Engineer: The target is the mannitol-specific phosphotransferase enzyme IIA component from Bacillota.

Target sequence: MGFSFFGKKEKKPETDKVQGHMDNTGVNVNKYYGILDLKNIKTGQKSVSKEEAIEMAGQLLVDGGYVLPGYIEAMQEREKVYSTYIGEGIAIPHGVGAAKDKIIRTGISVLQFPDGVIFGENKVAYLVVGIAGKGNEHMKILTNIAEFIQEGEAIKELFTVKDSERIYRALTDKL

Starting binder: MEELERELERLKQEFLRRAEDFINPFPEEDSNPEVLKRLNKAVRKASREFKEYAVDLEEYKRRNS

This is the structural model for those sequences.
């Protein structure tokens, strides 16, 4: 059996069935479903402290069932060692070391702050991408971010777009 | 043109590799601020070089299309 059935791996609760995806090969458009869920993307957030932004990103991971609650503190402690701002308006808060024991499954959250969150001197993040992962499944999402960076100004659309589904489609590999 | 696109792809892959190293450093180094600083500088340098090349390539394409 090749796979795939179009089951929802998660019992998407409901209302986020944007699965009207009729991809050409019957390819399961839910292949990123387990690592990024539309409910884990929040747009239009008011600027807050970086500590609050990291807490918000971690809480999305908790609420999505990706991590235990203690992962939030691990993300905060990791940021204190050296900031997770990686340039181009993007921060990637995550935990390391023993924090990986708090990861239930690989997951990503995305918070968009159109007016930015200060992560340090000359470090303003417009996307705060919470990462819970031991393997490399999250790198598919980062690859799609990189493709937006390479399109010049296209990444700035992701900093200001109001519709979280637009970010979801950009990051989960559109047709 | 193909050489230019290949260099763009190389820069993208370098950025992604540095990001992976920064997200998942070796366990014995993952709480060392100097290691994380070096890895972060590598990511930011790679992202800047990738972005700058991508912008220049798009401009070149526009002028030569």
């Amino acid at each position: 059996m090749g796979f795939s059935f179009f089951g929802k791996k998660e019992k998407k609760p409901e209302t986020d069935k944007v699965q009207g995806h009729m991809d050409n090969t019957g390819v399961n458009v839910n292949k990123y479903y387990g690592i990024l869920d539309l409910k884990n993307i929040k747009t239009g957030q008011k600027s807050v402290s970086k500590e609050e932004a990291i807490e918000m990103a971690g809480q999305l991971l908790v609420d999505g069932g990706y991590v235990l609650p203690g992962y939030i503190e691990a993300m905060q402690e990791r940021e204190k060692v050296y900031s997770t701002y990686i340039g181009e308006g993007i921060a990637i808060p995550h935990g390391v070391g023993a924090a990986k024991d708090k990861i239930i499954r690989t997951g990503i959250s995305v918070l968009q702050f159109p007016d930015g969150v200060i992560f340090g001197e000359n470090k303003v993040a417009y996307l705060v991408v919470g990462i819970a992962g031991k393997g490399n499944e999250h790198m598919k999402i980062l690859t799609n971010i990189a493709e937006f960076i390479q399109e010049g100004e296209a990444i700035k659309e992701l900093f200001t777009v109001k519709d979280s589904e637009r970010i979801y489609r950009a990051l989960t590999d559109k047709l | 043109m193909e050489e230019l696109e290949r260099e763009l792809e190389r820069l993208k892959q370098e950025f992604l590799r540095r990001a992976e190293d920064f997200i998942n450093p070796f366990p014995e180094e993952d709480s060392n601020p100097e290691v994380l600083k070096r890895l972060n500088k590598a990511v930011r340098k790679a992202s800047r070089e990738f972005k700058e090349y991508a912008v220049d390539l798009e401009e070149y394409k526009r002028r030569n299309s």

Analyst: All structures and binding effects discussed here are computed predictions, not measurements.

Engineer: What does N40Q+R44E do in the first round?

Analyst: It is expected to enhance affinity and becomes the reference, the design that new mutations build on and are compared with. On binder helix 2, R44 sits near the target's positive K123, and glutamate turns that likely repulsion into a salt bridge. Binder Q40 keeps the contact with target Y82 and the hydrogen bond to Y85's backbone, but loses the one to S83. The charge reversal plausibly helps, though neither mutation is isolated.

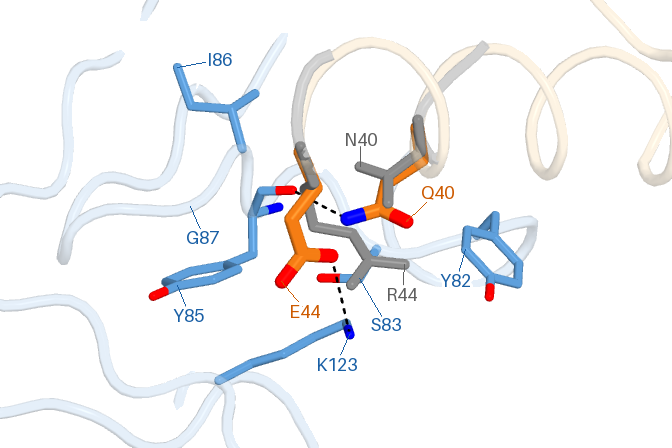
N40Q+R44E near target Y82, Y85 and K123, with old side chains gray, new ones orange and target residues blue. These views use one predicted model apiece and draw its polar contacts as dashes; the text follows the consensus of the predictions, so the two can differ.

Engineer: What about K37E+E44N?

Analyst: It underperforms badly in silico. Position 37, on binder helix 2, still lies against target Y82, but neutral N44 loses the salt bridge to target K123 and only grazes I86 and G87. Either charge change could contribute.

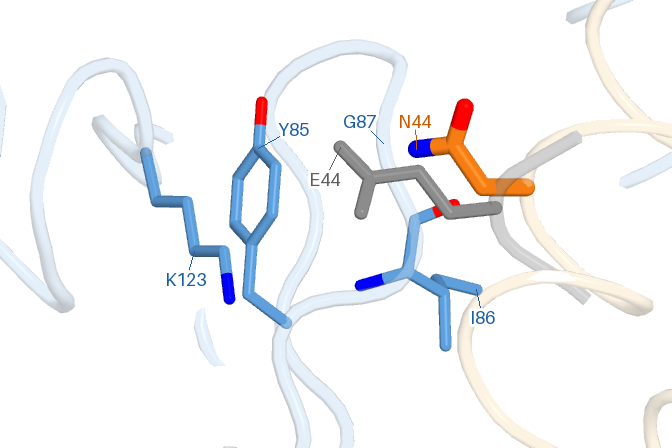
E44N beside target Y85, I86, G87 and K123.

Engineer: And F22Y+K37T?

Analyst: That is expected to reduce affinity sharply. On binder helix 1, F22 rests against target T84, I86, I92 and H94. Tyrosine leaves I92 and H94 and hydrogen-bonds to S83's backbone, perhaps to satisfy its hydroxyl. The shorter T37 also loses target Y82.

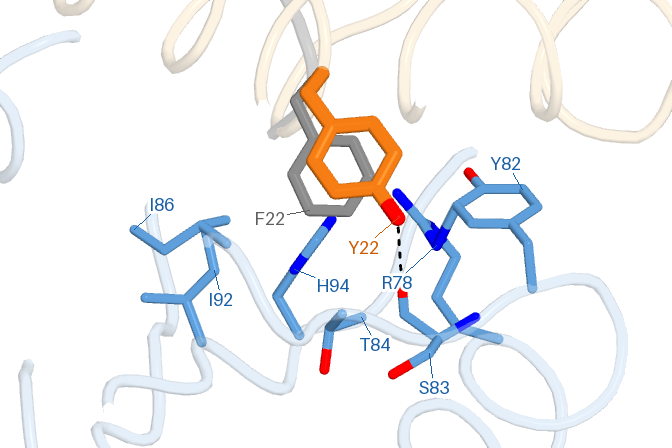
F22Y among target S83, T84, I86, I92 and H94.

Engineer: How does E20D+E58P fare?

Analyst: Predicted binding is essentially unchanged, so the reference stays. D20, on binder helix 1, still meets target M139, and E58, late in binder helix 2, has little contact for proline to lose.

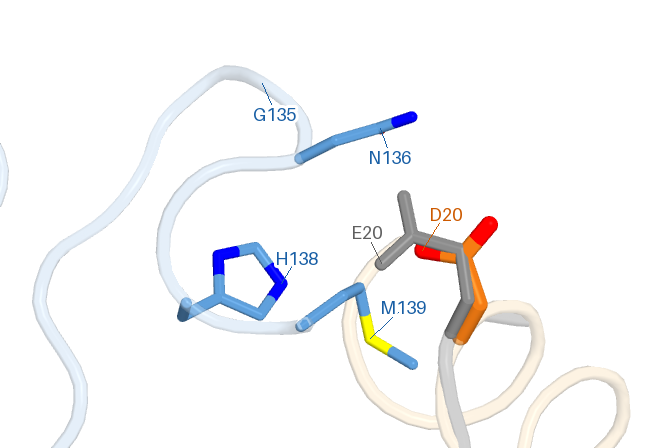
E20D near target H138 and M139.

Engineer: What comes of K37E+Q40D?

Analyst: By the model, it is much less likely to bind. Both binder positions still touch target Y82, but D40 trades the hydrogen bond to target Y85's backbone for a salt bridge with R78, and binder E44 loses Y85 too. The new charge pair apparently cannot compensate.

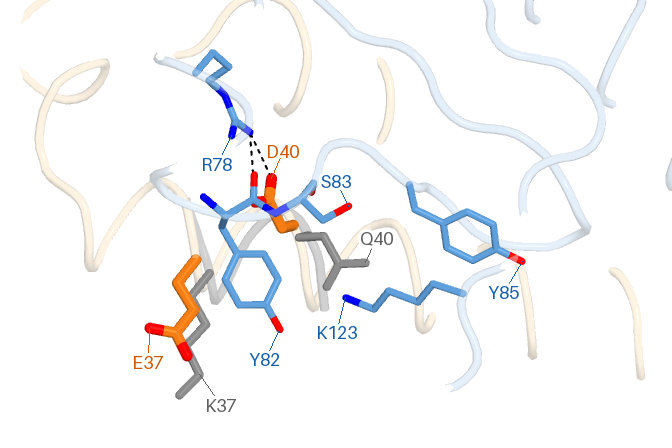
K37E+Q40D with target R78, Y82 and Y85.

Engineer: And F22L+E58R?

Analyst: This pair outperforms the reference in silico and replaces it. The smaller L22 keeps target T84 and a backbone hydrogen bond to H94, while giving up the ring's other packing. Binder R58 reaches target E151 and hydrogen-bonds to its backbone. Arginine may suit that acidic stretch better than glutamate, but the credit cannot be divided.

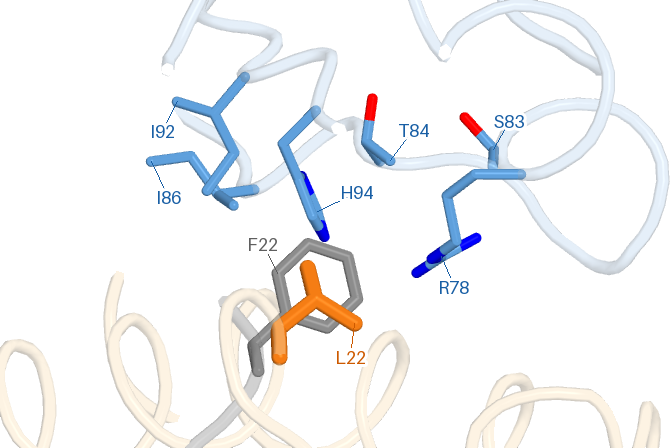
F22L beside target T84, I86, I92 and H94.

Engineer: What does I23Q+D30E do?

Analyst: It is expected to help, and both mutations carry forward. On binder helix 1, Q23 stays against target I92 and H94, loses I131 and gains a hydrogen bond to H138, suggesting that an amide suits these histidines. In the binder's loop, E30 keeps target V96 but loses the bond to G97's backbone. Binder L22 also loses its backbone bond to H94. Either mutation could be responsible for the gain.

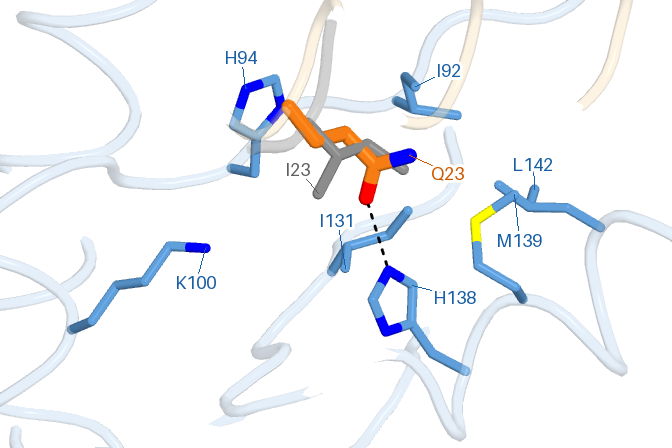
I23Q among target I92, H94, I131 and H138.

Engineer: How about F15R+E30P?

Analyst: It is far less likely to bind, by the model, and has no reliable placement. On binder helix 1, F15 covers the target's hydrophobic I86, A146 and I149, where burying a charge would probably be costly. Proline may also distort the binder's loop.

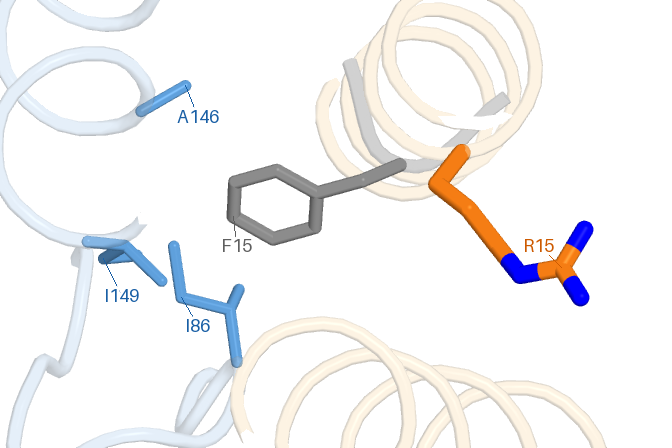
F15R, overlaid on the earlier pose, near target I86, A146 and I149.

Engineer: And K12I+F15L?

Analyst: Affinity is expected to fall steeply, and the new contacts are uncertain. Isoleucine cannot reproduce binder K12's salt bridge to target E147 or its hydrogen bond to Q150. Leucine remains hydrophobic but may underfill the space binder F15 occupies.

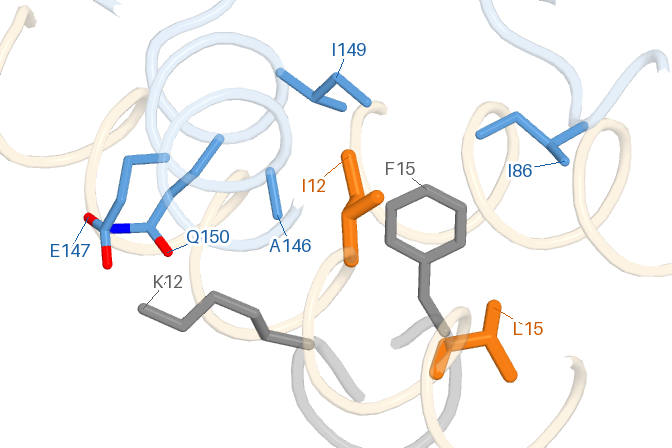
K12I+F15L, overlaid on the earlier pose, with target I86, E147, I149 and Q150.

Engineer: What happens with Q40D+F50L?

Analyst: It underperforms heavily in silico, leaving no dependable binding geometry. Aspartate may again fail to bond to target Y85's backbone. On binder helix 2, leucine replaces a broad ring lying against target A146, I149 and Q150, probably thinning that packing.

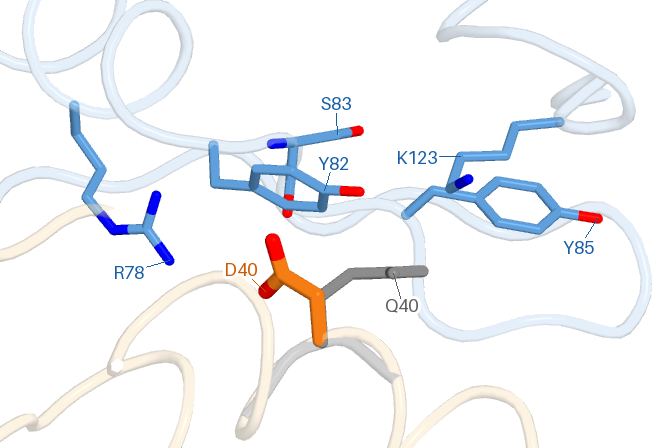
Q40D, overlaid on the earlier pose, near target R78, Y82 and Y85.

Engineer: And K51Y+R58A?

Analyst: That is expected to hurt. Binder Y51 still touches target E88 and I149 and adds a hydrogen bond to E153, but forfeits lysine's salt bridge with E88. That loss may matter even though binder R48 now pairs with E88. Binder R58 only brushes the target in this reference, and alanine makes no lasting contact.

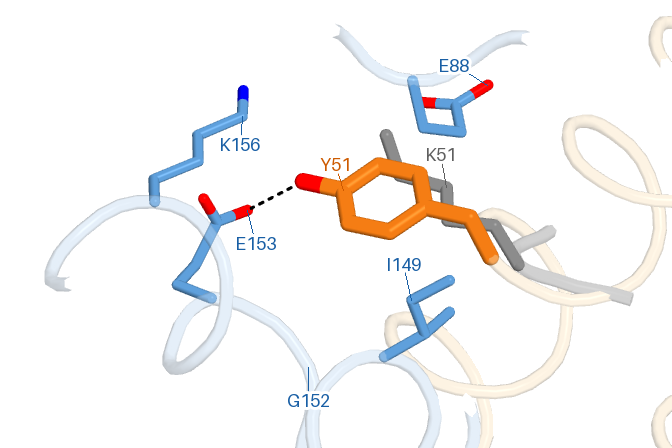
K51Y beside target E88, I149 and E153.

Engineer: What about L22H+Q40W?

Analyst: The model makes binding much less likely and cannot place the binder with confidence. Histidine puts a polar ring where binder L22 meets target T84. Tryptophan removes the amide that bonds to target Y85 and may crowd that loop.

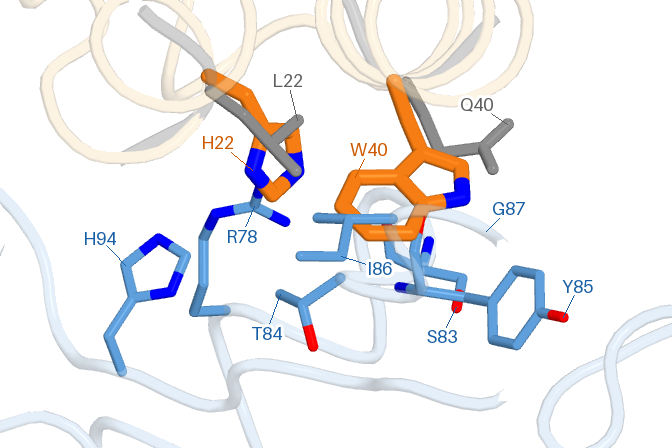
L22H+Q40W, overlaid on the earlier pose, with target R78, T84 and Y85.

Engineer: How does E30Y+K37E do?

Analyst: It is expected to reduce affinity greatly. The contacts do not explain why: binder Y30 touches target V96 and G97, and binder E37 still meets target Y82. This is another poor result with K37E, which casts suspicion on it, but it has not appeared alone.

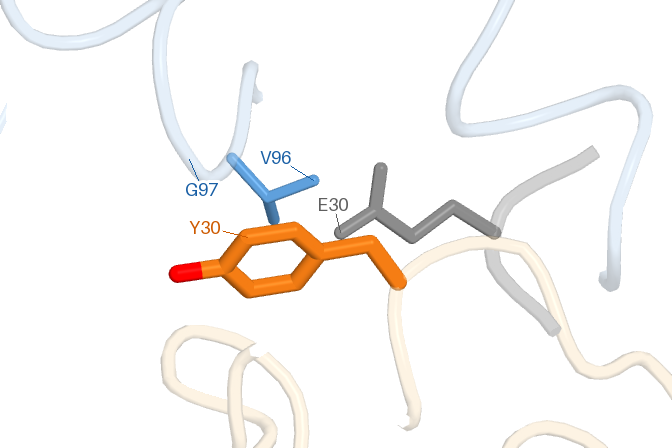
E30Y next to target V96 and G97.

Engineer: What is the effect of F15E+E30R?

Analyst: Binding becomes far less likely, by the model, and no clear arrangement emerges. Glutamate would put a charge on the nonpolar patch of target I86, A146 and I149 that binder F15 covers. Together with the arginine result, this suggests that the patch accepts neither charge, although both rounds also alter binder position 30 beside target V96.

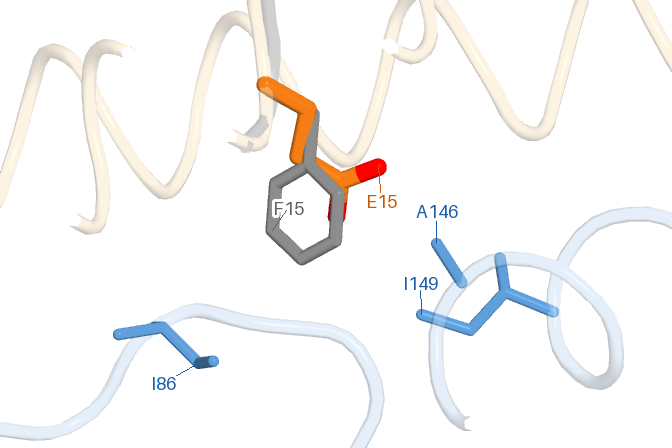
F15E, overlaid on the earlier pose, near target I86, A146 and I149.

Engineer: And E20N+E44R?

Analyst: It underperforms by a wide margin in silico. Binder N20 keeps target M139. Binder R44 adds packing and a hydrogen bond to target N122's backbone, yet returns a positive charge to K123's vicinity. Binder E44 shows no salt bridge in this reference, so the cost may come from added repulsion.

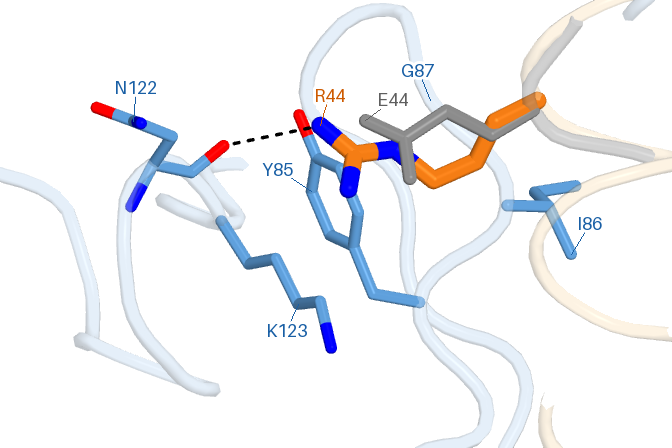
E44R near target Y85, I86, N122 and K123.

Engineer: What does K41R+R48L change?

Analyst: Expected affinity stays about level, and the reference holds. On binder helix 2, K41 lies near target K123, whereas arginine makes no consistent contact. Position 48 only skims target E88 with either side chain, so both sites look peripheral.

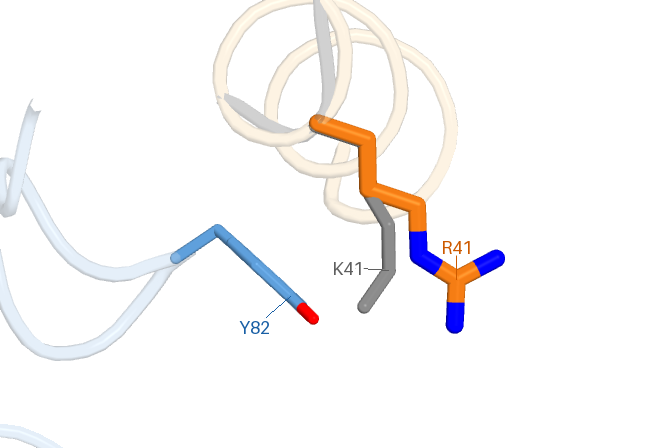
K41R near target Y82, with the old binder overlaid on the new pose.

Engineer: And A19F+E30Y?

Analyst: This is expected to hurt severely, with no trustworthy arrangement of the complex. On binder helix 1, A19 lightly touches target I92 and L142, and there may be no room for a ring. Binder Y30 fits into an earlier round's structure, though that variant also fares poorly.

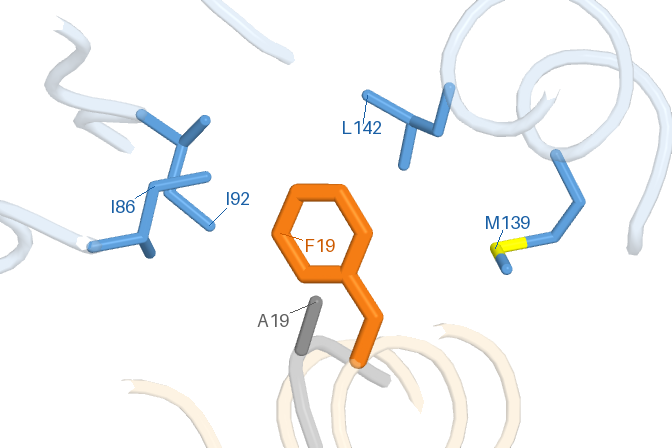
A19F among target I86, I92, M139 and L142.

Engineer: How does F15L+V43I compare?

Analyst: It greatly underperforms in silico, and its position on the target is unresolved. Binder F15 and V43 meet target I86 from different helices. Both replacements are hydrophobic, so shape may be the issue: leucine removes the flat ring, while isoleucine adds bulk nearby.

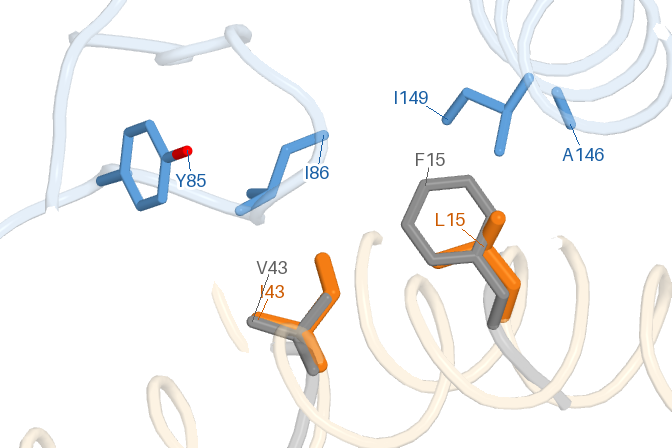
F15L+V43I with target Y85, I86, A146 and I149.

Engineer: And K12F+F50H?

Analyst: The pair is expected to reduce affinity drastically, and its contacts cannot be read reliably. Phenylalanine lacks the charged tip that binder K12 offers target E147 and Q150. Histidine gives binder position 50 a smaller, more polar ring, probably a poor match for target A146 and I149.

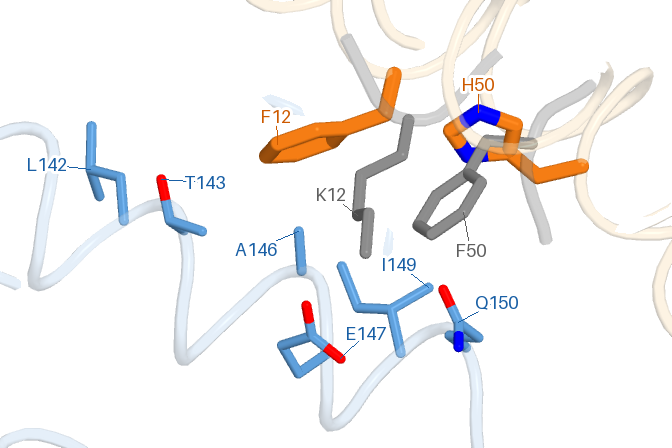
K12F+F50H, overlaid on the earlier pose, near target A146, E147, I149 and Q150.

Engineer: Which design comes out best overall?

Analyst: It is the reference from the seventh round, carrying F22L+I23Q+D30E+N40Q+R44E+E58R. It far outperforms the starting binder in silico, and its interface is predicted with confidence.

Final binder: MEELERELERLKQEFLRRAEDLQNPFPEEESNPEVLKRLQKAVEKASREFKEYAVDLREYKRRNS

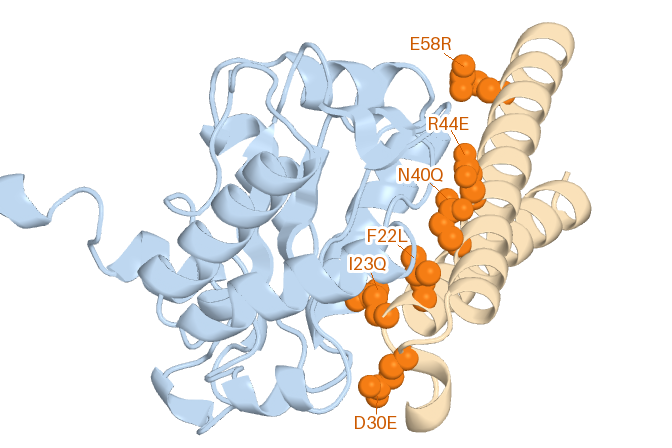
The final complex, with the target pale blue, the binder pale orange and side chains that differ from the start as orange spheres.

Engineer: What does this target want from a binder?

Analyst: The predictions favor a hydrophobic center, with binder F15 and F50 over target A146 and I149, F15 and V43 against target I86, and L16 along the target helix from M139 to A146. They also favor a small residue at binder position 19 and leucine at 22.

Around that center, they favor matched polar groups. Binder K12 and K51 pair with target E147 and E88, while binder Q23 and Q40 hydrogen-bond to target H138 and the Y85 backbone. Lysine is preferred at binder position 37, beside target Y82, and glutamate at 30 and 44, near target V96 and K123 respectively. Binder positions 41 and 48 appear more tolerant.

Because the mutations come in pairs, each preference is an inference. With that limit, the predictions argue against shrinking the binder's rings at 15 and 50 or making them polar, removing its lysines at 12, 37 and 51, placing bulky rings at 19, 30 or 40, or using a polar ring at 22, aspartate at 40, or arginine or asparagine at 44.